# Redesigning a nanobody against a head-tail connector protein

The target is a head-tail connector protein from Alphaproteobacteria.

Target sequence: MTDLSALKLHLRLDADDTSEDTLLEAKLAAATAMARAYTGTSRTGPVRDEAILKIAAELYENREADAAPVEALRLLDPFRNWTFG

Starting nanobody, numbered sequentially along the chain: QVQLQESGGGSVQAGGSLKLSCAASGRTSSILLMGWFRQAPGQDREFVATIVDGGFKNYADSVKGRFTISRDNAKNTGYLQMNSLKPEDTAVYYCAAYVAREGSPVDFDTYWGQGTQVTVSS

Predicted complex (target, then binder):
Amino acid sequence: MTDLSALKLHLRLDADDTSEDTLLEAKLAAATAMARAYTGTSRTGPVRDEAILKIAAELYENREADAAPVEALRLLDPFRNWTFG
Amino acid sequence: QVQLQESGGGSVQAGGSLKLSCAASGRTSSILLMGWFRQAPGQDREFVATIVDGGFKNYADSVKGRFTISRDNAKNTGYLQMNSLKPEDTAVYYCAAYVAREGSPVDFDTYWGQGTQVTVSS
Repeated sequence: MTDLSALKLHLRLDADDTSEDTLLEAKLAAATAMARAYTGTSRTGPVRDEAILKIAAELYENREADAAPVEALRLLDPFRNWTFG
Repeated sequence: QVQLQESGGGSVQAGGSLKLSCAASGRTSSILLMGWFRQAPGQDREFVATIVDGGFKNYADSVKGRFTISRDNAKNTGYLQMNSLKPEDTAVYYCAAYVAREGSPVDFDTYWGQGTQVTVSS
């Protein structure tokens, strides 16, 4: 599951602290879009969910970094063959 | 709704460089990320690069170190600098925008440009 609560838990943020909810939702949406772009599919599953949470956490923590979240994207490599026509 | 227009394609010899542009208009403040994809004749559309608002970039292994994605938020324009071009880079290049859906900030829609041809000769 890739929702706001899961992202807060992953980041070790208090579930009751809503001061950054809009920012965290935007990071989660961007991470989901990155996974879609990288794999060419919206197929769900626990490996994809973990990759999305890791990407979102990287986007939150490293807002100006040029480095890709390489390890998180590598979790998606087995799914990249879904993009053929 | 977002409209995308690619430009900057053309013909170049191997080892050369090109810079592609993707001008966005419409609901540009809702763009989560911009990306570049390419499609060679008879092949599926292939991921090339993405950039998130805030500068975070990701590349396909085949272009890493040669291509650079960037974005000018003031102009609502994404760019793809392509250096050390190879014949294998020959394709139609498409810009994509992933746009947050109204009323559901964790959902998005994908919009595509019309494509720009890049041809790399030996």

All structures and binding effects described here are computed, not measured.

## G54->D

Q: What is the expected affinity change for the G54->D variant?

A: A large decrease. In the nanobody's CDR2, G54 only grazes the target's R63 and E64. With aspartate there, the model cannot place the nanobody reliably, and such faint original contacts do little to explain why.

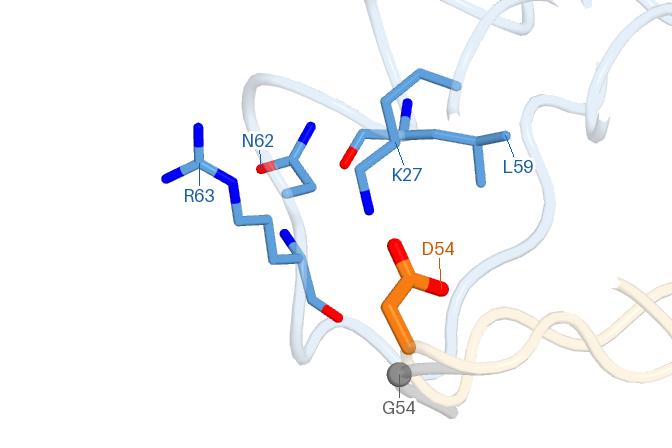
G54->D laid onto the earlier pose near target K27, L59, N62 and R63, with the old side chain gray, the new one orange and target residues blue. Each close-up shows one of several predicted models, with close polar atoms joined by dashes; only those that persist from model to model count as bonds in the text.

## L32->F

Q: Is the L32->F variant predicted to bind the target more strongly?

A: No, it appears to bind much more weakly. L32, in CDR1, rests against A29 on a target helix. Phenylalanine is also hydrophobic, but it is larger and more rigid, and no dependable complex emerges. The ring may be a poor fit for this spot.

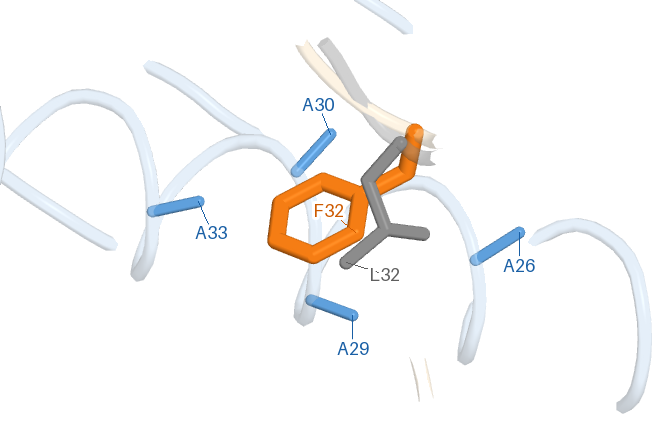
L32->F laid onto the earlier pose, with target A26, A29, A30 and A33.

## F56->V

Q: How does F56->V look for binding?

A: Poor; predicted binding deteriorates. F56, in CDR2, lies against the target's helical L59 and loop residues A67 and P69. Valine leaves the binding mode uncertain, perhaps because its short, branched side chain cannot span helix and loop.

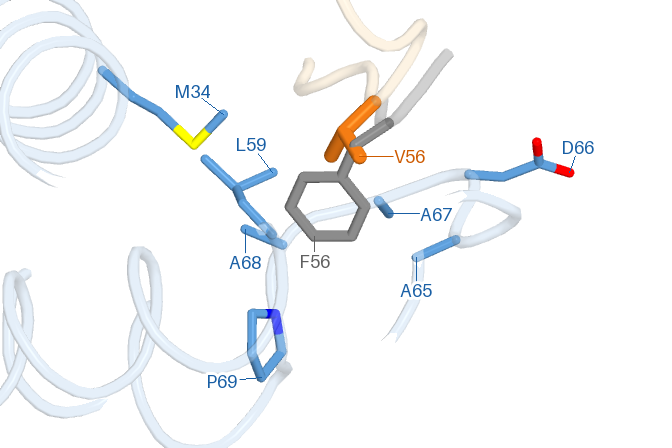
F56->V with target M34, L59 and the stretch from A65 to P69.

## F108->Y

Q: What affinity change is expected for F108->Y?

A: A large drop. F108, in CDR3, covers the target's T32, A33 and R36. Tyrosine adds just a hydroxyl, yet the model finds no convincing way to dock it. The ring tip may have no room or hydrogen-bond partner for that group.

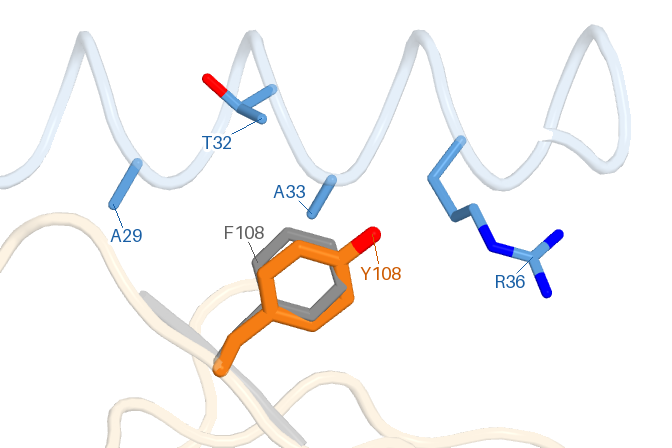
F108->Y overlaid on the earlier pose, with target A29, T32, A33 and R36.

## L32->N

Q: Is L32->N predicted to strengthen binding?

A: No, binding appears weaker. Asparagine is close to leucine in size but polar, and the target's A29 offers it only a methyl side chain. The pose becomes unreliable. Together with the phenylalanine result, this suggests that both shape and hydrophobicity matter here.

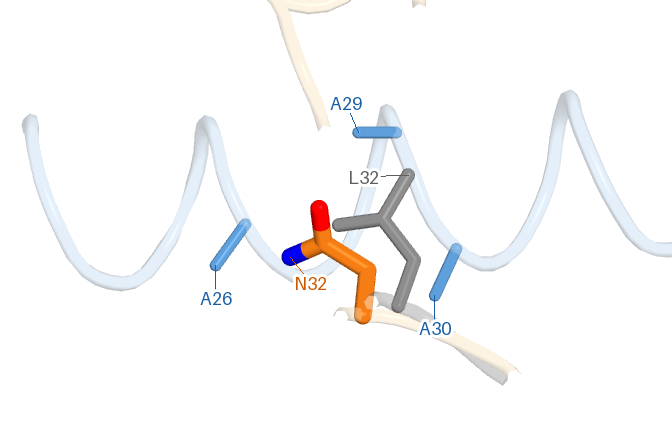
L32->N beside target A26, A29 and A30.

## F56->S

Q: How does F56->S look for binding?

A: Very poor; predicted binding falls sharply. Small, polar serine has little with which to replace the ring's contact with target L59, A67 and P69, which may be why no clear binding mode remains.

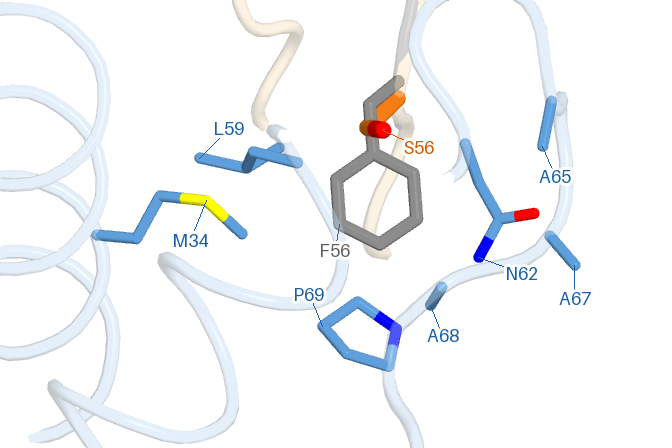
F56->S laid onto the earlier pose, with target M34, L59, A67 and P69 among the residues drawn.

## F56->R

Q: What is the expected affinity change for the F56->R variant?

A: A large decrease. Arginine has plenty of reach, but it would bring a charge to the nonpolar surface of target L59, A67 and P69. The model cannot settle on a complex, so length alone seems insufficient.

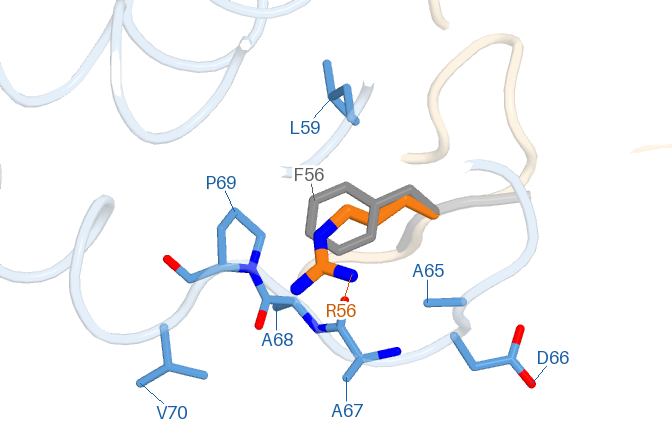
F56->R overlaid on the earlier pose, with target L59 and the stretch from A65 to V70.

## G54->E

Q: Is the G54->E variant predicted to bind the target more strongly?

A: Yes, it appears to bind more strongly. Glycine brushes the target's R63 and E64, whereas glutamate makes no lasting contact at all. Nearby, the nanobody's V52 loses target M34, and F56 loses P69.

These contacts explain neither the gain nor why glutamate and aspartate fare so differently. The effect may be indirect, through the way CDR2 sits. G54->E is carried forward in the best design so far.

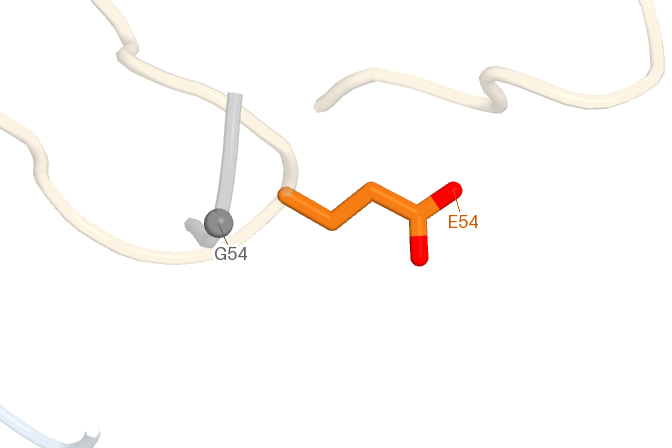
G54->E with the old binder laid onto the new pose and no target residue close enough to draw.

## F56->A

Q: How does F56->A look for binding?

A: Very poor; predicted binding deteriorates badly. In the best design so far, F56 nestles among the target's M34, I55, E58, L59, A65, A67 and A68. Alanine would probably leave much of that space empty, and the modelled placement becomes doubtful.

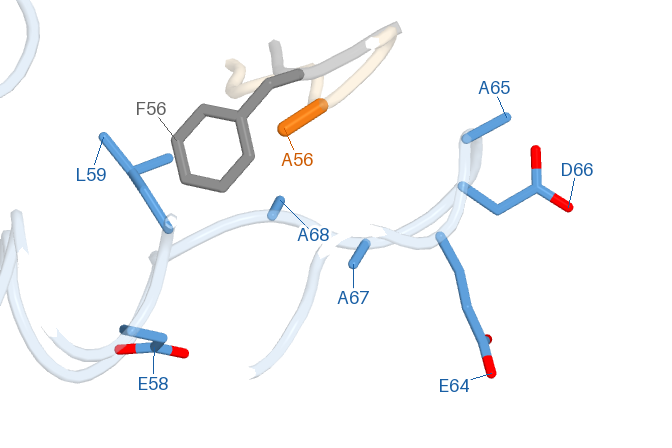
F56->A with target E58, L59 and the stretch from E64 to A68.

## T110->E

Q: What affinity change is expected for T110->E?

A: An increase. T110, in CDR3, only just reaches the target's R36. Glutamate lies against that arginine and forms a salt bridge with it. The extra length and complementary charge plausibly account for the gain, and T110->E joins G54->E in the best design so far.

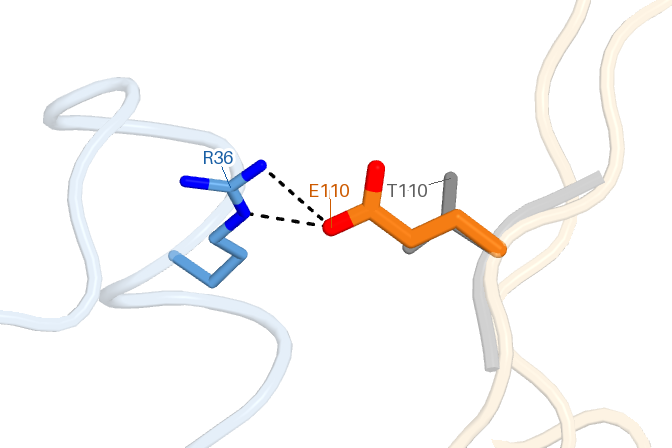
T110->E beside target R36.

## F56->E

Q: Is F56->E predicted to strengthen binding?

A: No, binding appears far weaker. A carboxylate replaces the ring among the target's hydrophobic M34, I55 and L59, close to the like-charged E58. No trustworthy pose results. As with arginine, burying a charge here is probably costly.

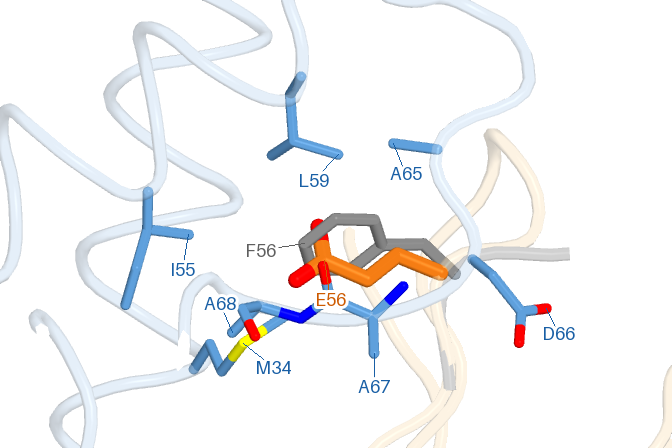
F56->E laid onto the earlier pose, with target M34, I55, L59 and A65 to A68.

## L32->F on the G54->E/T110->E design

Q: How does L32->F look for binding in this background?

A: Very poor; predicted binding drops steeply. This time the complex is clear enough to read: the ring contacts target A30 and A33, where leucine contacts A29. Elsewhere, the nanobody's F56 gains target D66 but loses I55, and E110 no longer lies against R36. The bulkier residue seems to shift the nanobody, disturbing the other two CDRs.

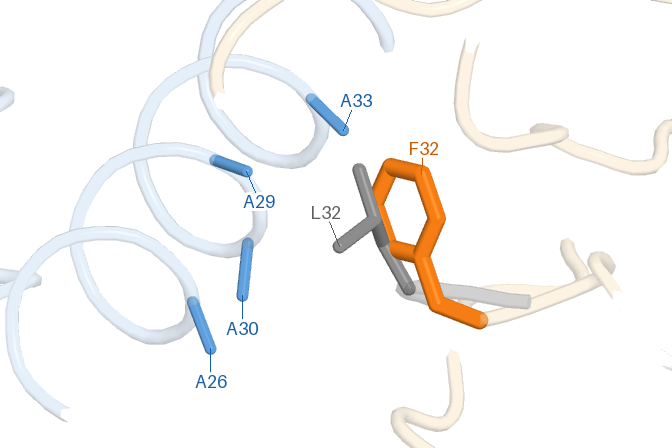
L32->F with target A26, A29, A30 and A33.

## L33->R

Q: What is the expected affinity change for the L33->R variant?

A: A large decrease. L33, in CDR1, sits against the target's A33 and M34. Arginine would bring bulk and charge to that hydrophobic patch, with the target's positive R36 nearby. That mismatch may be why the model finds no credible arrangement.

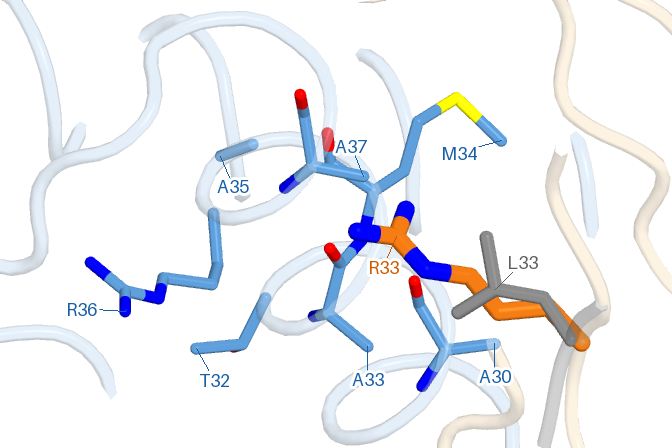
L33->R overlaid on the earlier pose, with target A30 and T32 to A37.

## F56->M

Q: Is the F56->M variant predicted to bind the target more strongly?

A: Yes, it appears to bind more strongly. Methionine keeps the ring's contacts with target M34, E58, L59, A67 and A68, gives up I55 and reaches P69. Its backbone also hydrogen-bonds to the backbone of A65.

The neighbors adjust too. The nanobody's V52 now meets target M34 and L59, and K57 forms a salt bridge with D66, although N58 loses a hydrogen bond to the A68 backbone. Methionine is long and nonpolar enough to fill the site, and its flexibility may let CDR2 settle more snugly. F56->M is added to the best design so far.

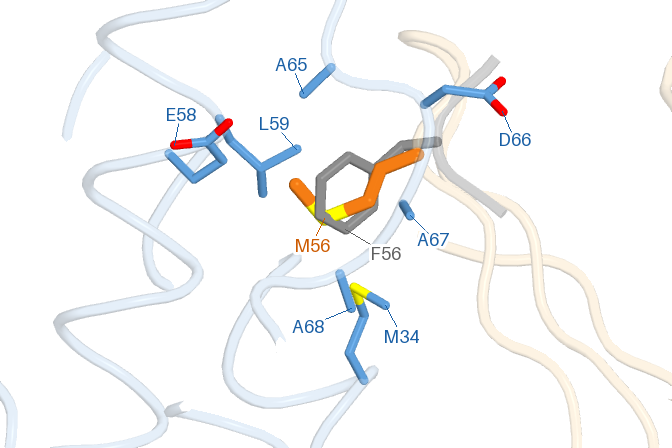
F56->M with target M34, E58, L59 and A65 to A68.

## P105->G

Q: How does P105->G look for binding?

A: Unremarkable, with predicted binding essentially unchanged. P105, in CDR3, leans on the target's E25, while glycine only skims E25, A26 and A29. The nanobody's framework residue F47 gains contact with target A37. The proline contact seems either minor or compensated for, and the best design so far keeps P105.

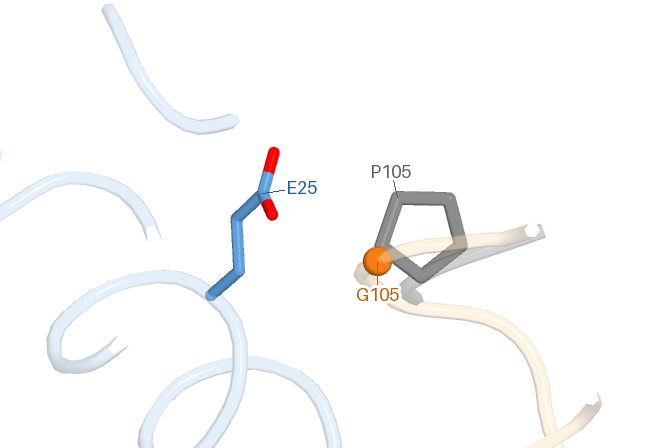
P105->G beside target E25.

## Y98->V

Q: What affinity change is expected for Y98->V?

A: A large loss. Y98, in CDR3, spreads across the target's A33, R36 and A37. Valine probably cannot cover that much of the helix, and the model no longer docks the nanobody with any certainty.

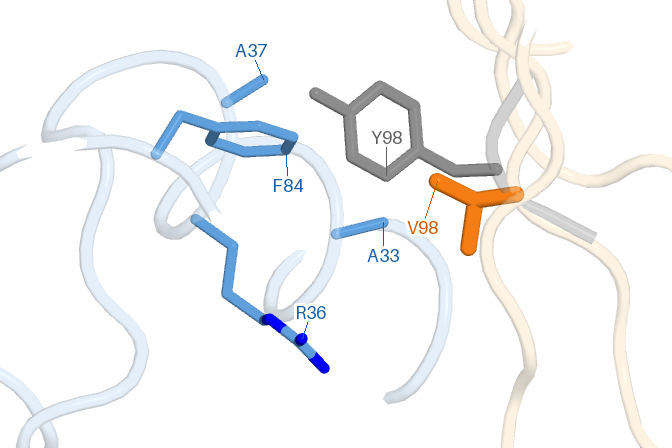
Y98->V with target A33, R36, A37 and F84.

## L33->A

Q: Is L33->A predicted to strengthen binding?

A: No, binding appears weaker. Leucine contacts target A33 and M34, but alanine merely grazes A33. The nanobody's F47 gains target A37, and D53 gains both a contact with L59 and a salt bridge with K27. However, M56 loses target P69 and its backbone hydrogen bond to A65, and K57 loses its backbone bond to A68. Shrinking this CDR1 side chain seems to loosen CDR2's hold on the target loop.

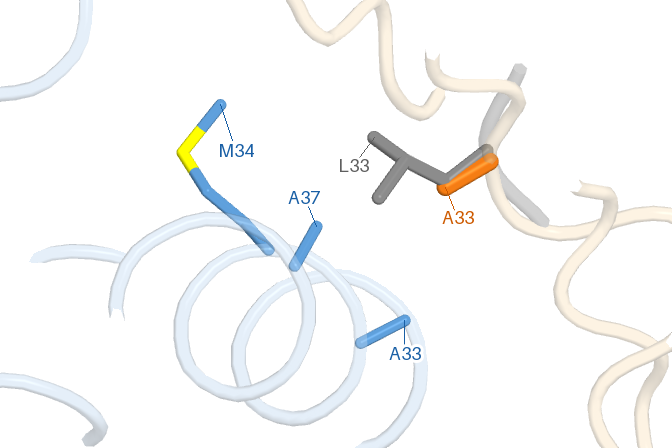
L33->A with target A33, M34 and A37.

## The final design: G54->E/F56->M/T110->E

The best design overall carries G54->E/F56->M/T110->E. It is predicted to bind far better than the starting nanobody, and its interface is modelled with confidence.

Final sequence: QVQLQESGGGSVQAGGSLKLSCAASGRTSSILLMGWFRQAPGQDREFVATIVDEGMKNYADSVKGRFTISRDNAKNTGYLQMNSLKPEDTAVYYCAAYVAREGSPVDFDEYWGQGTQVTVSS

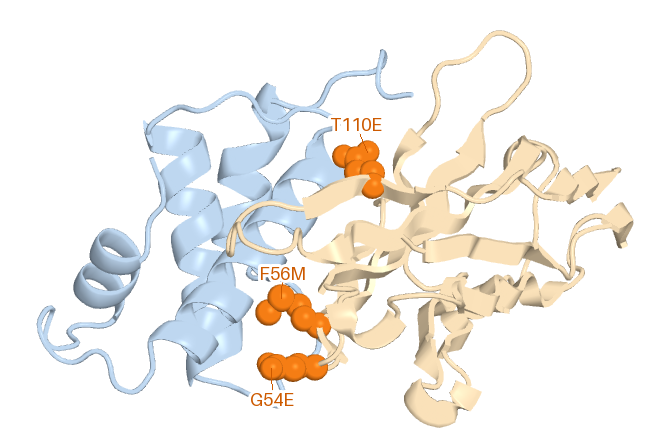
The whole final complex, with the target pale blue, the nanobody pale orange and the side chains that differ from the start as orange spheres.

## What this target wants from a binder

The predictions favor well-fitted hydrophobic side chains along the target's alanine-rich helix. The nanobody's L32 covers A29 and L33 covers A33 and M34, while the aromatic Y98 and F108 lie around A33 and R36. A glutamate at binder position 110 is favored as a charge partner for that arginine.

Between target M34, L59 and the A65 to P69 loop, the predictions favor a long nonpolar side chain at binder position 56, with methionine ahead of phenylalanine. Backbone hydrogen bonds from M56 and K57, plus the salt bridge from K57 to target D66, accompany that fit. Glutamate is favored at binder position 54, for reasons the contacts do not reveal, and position 105 tolerates glycine. The framework's F37, R45, F47 and W112 also contact target A37, Y38 or F84, but their importance is untested.

The predictions disfavor short or charged residues at binder positions 33 and 56, phenylalanine or asparagine at 32, aspartate at 54, valine at 98 and even an added hydroxyl at 108.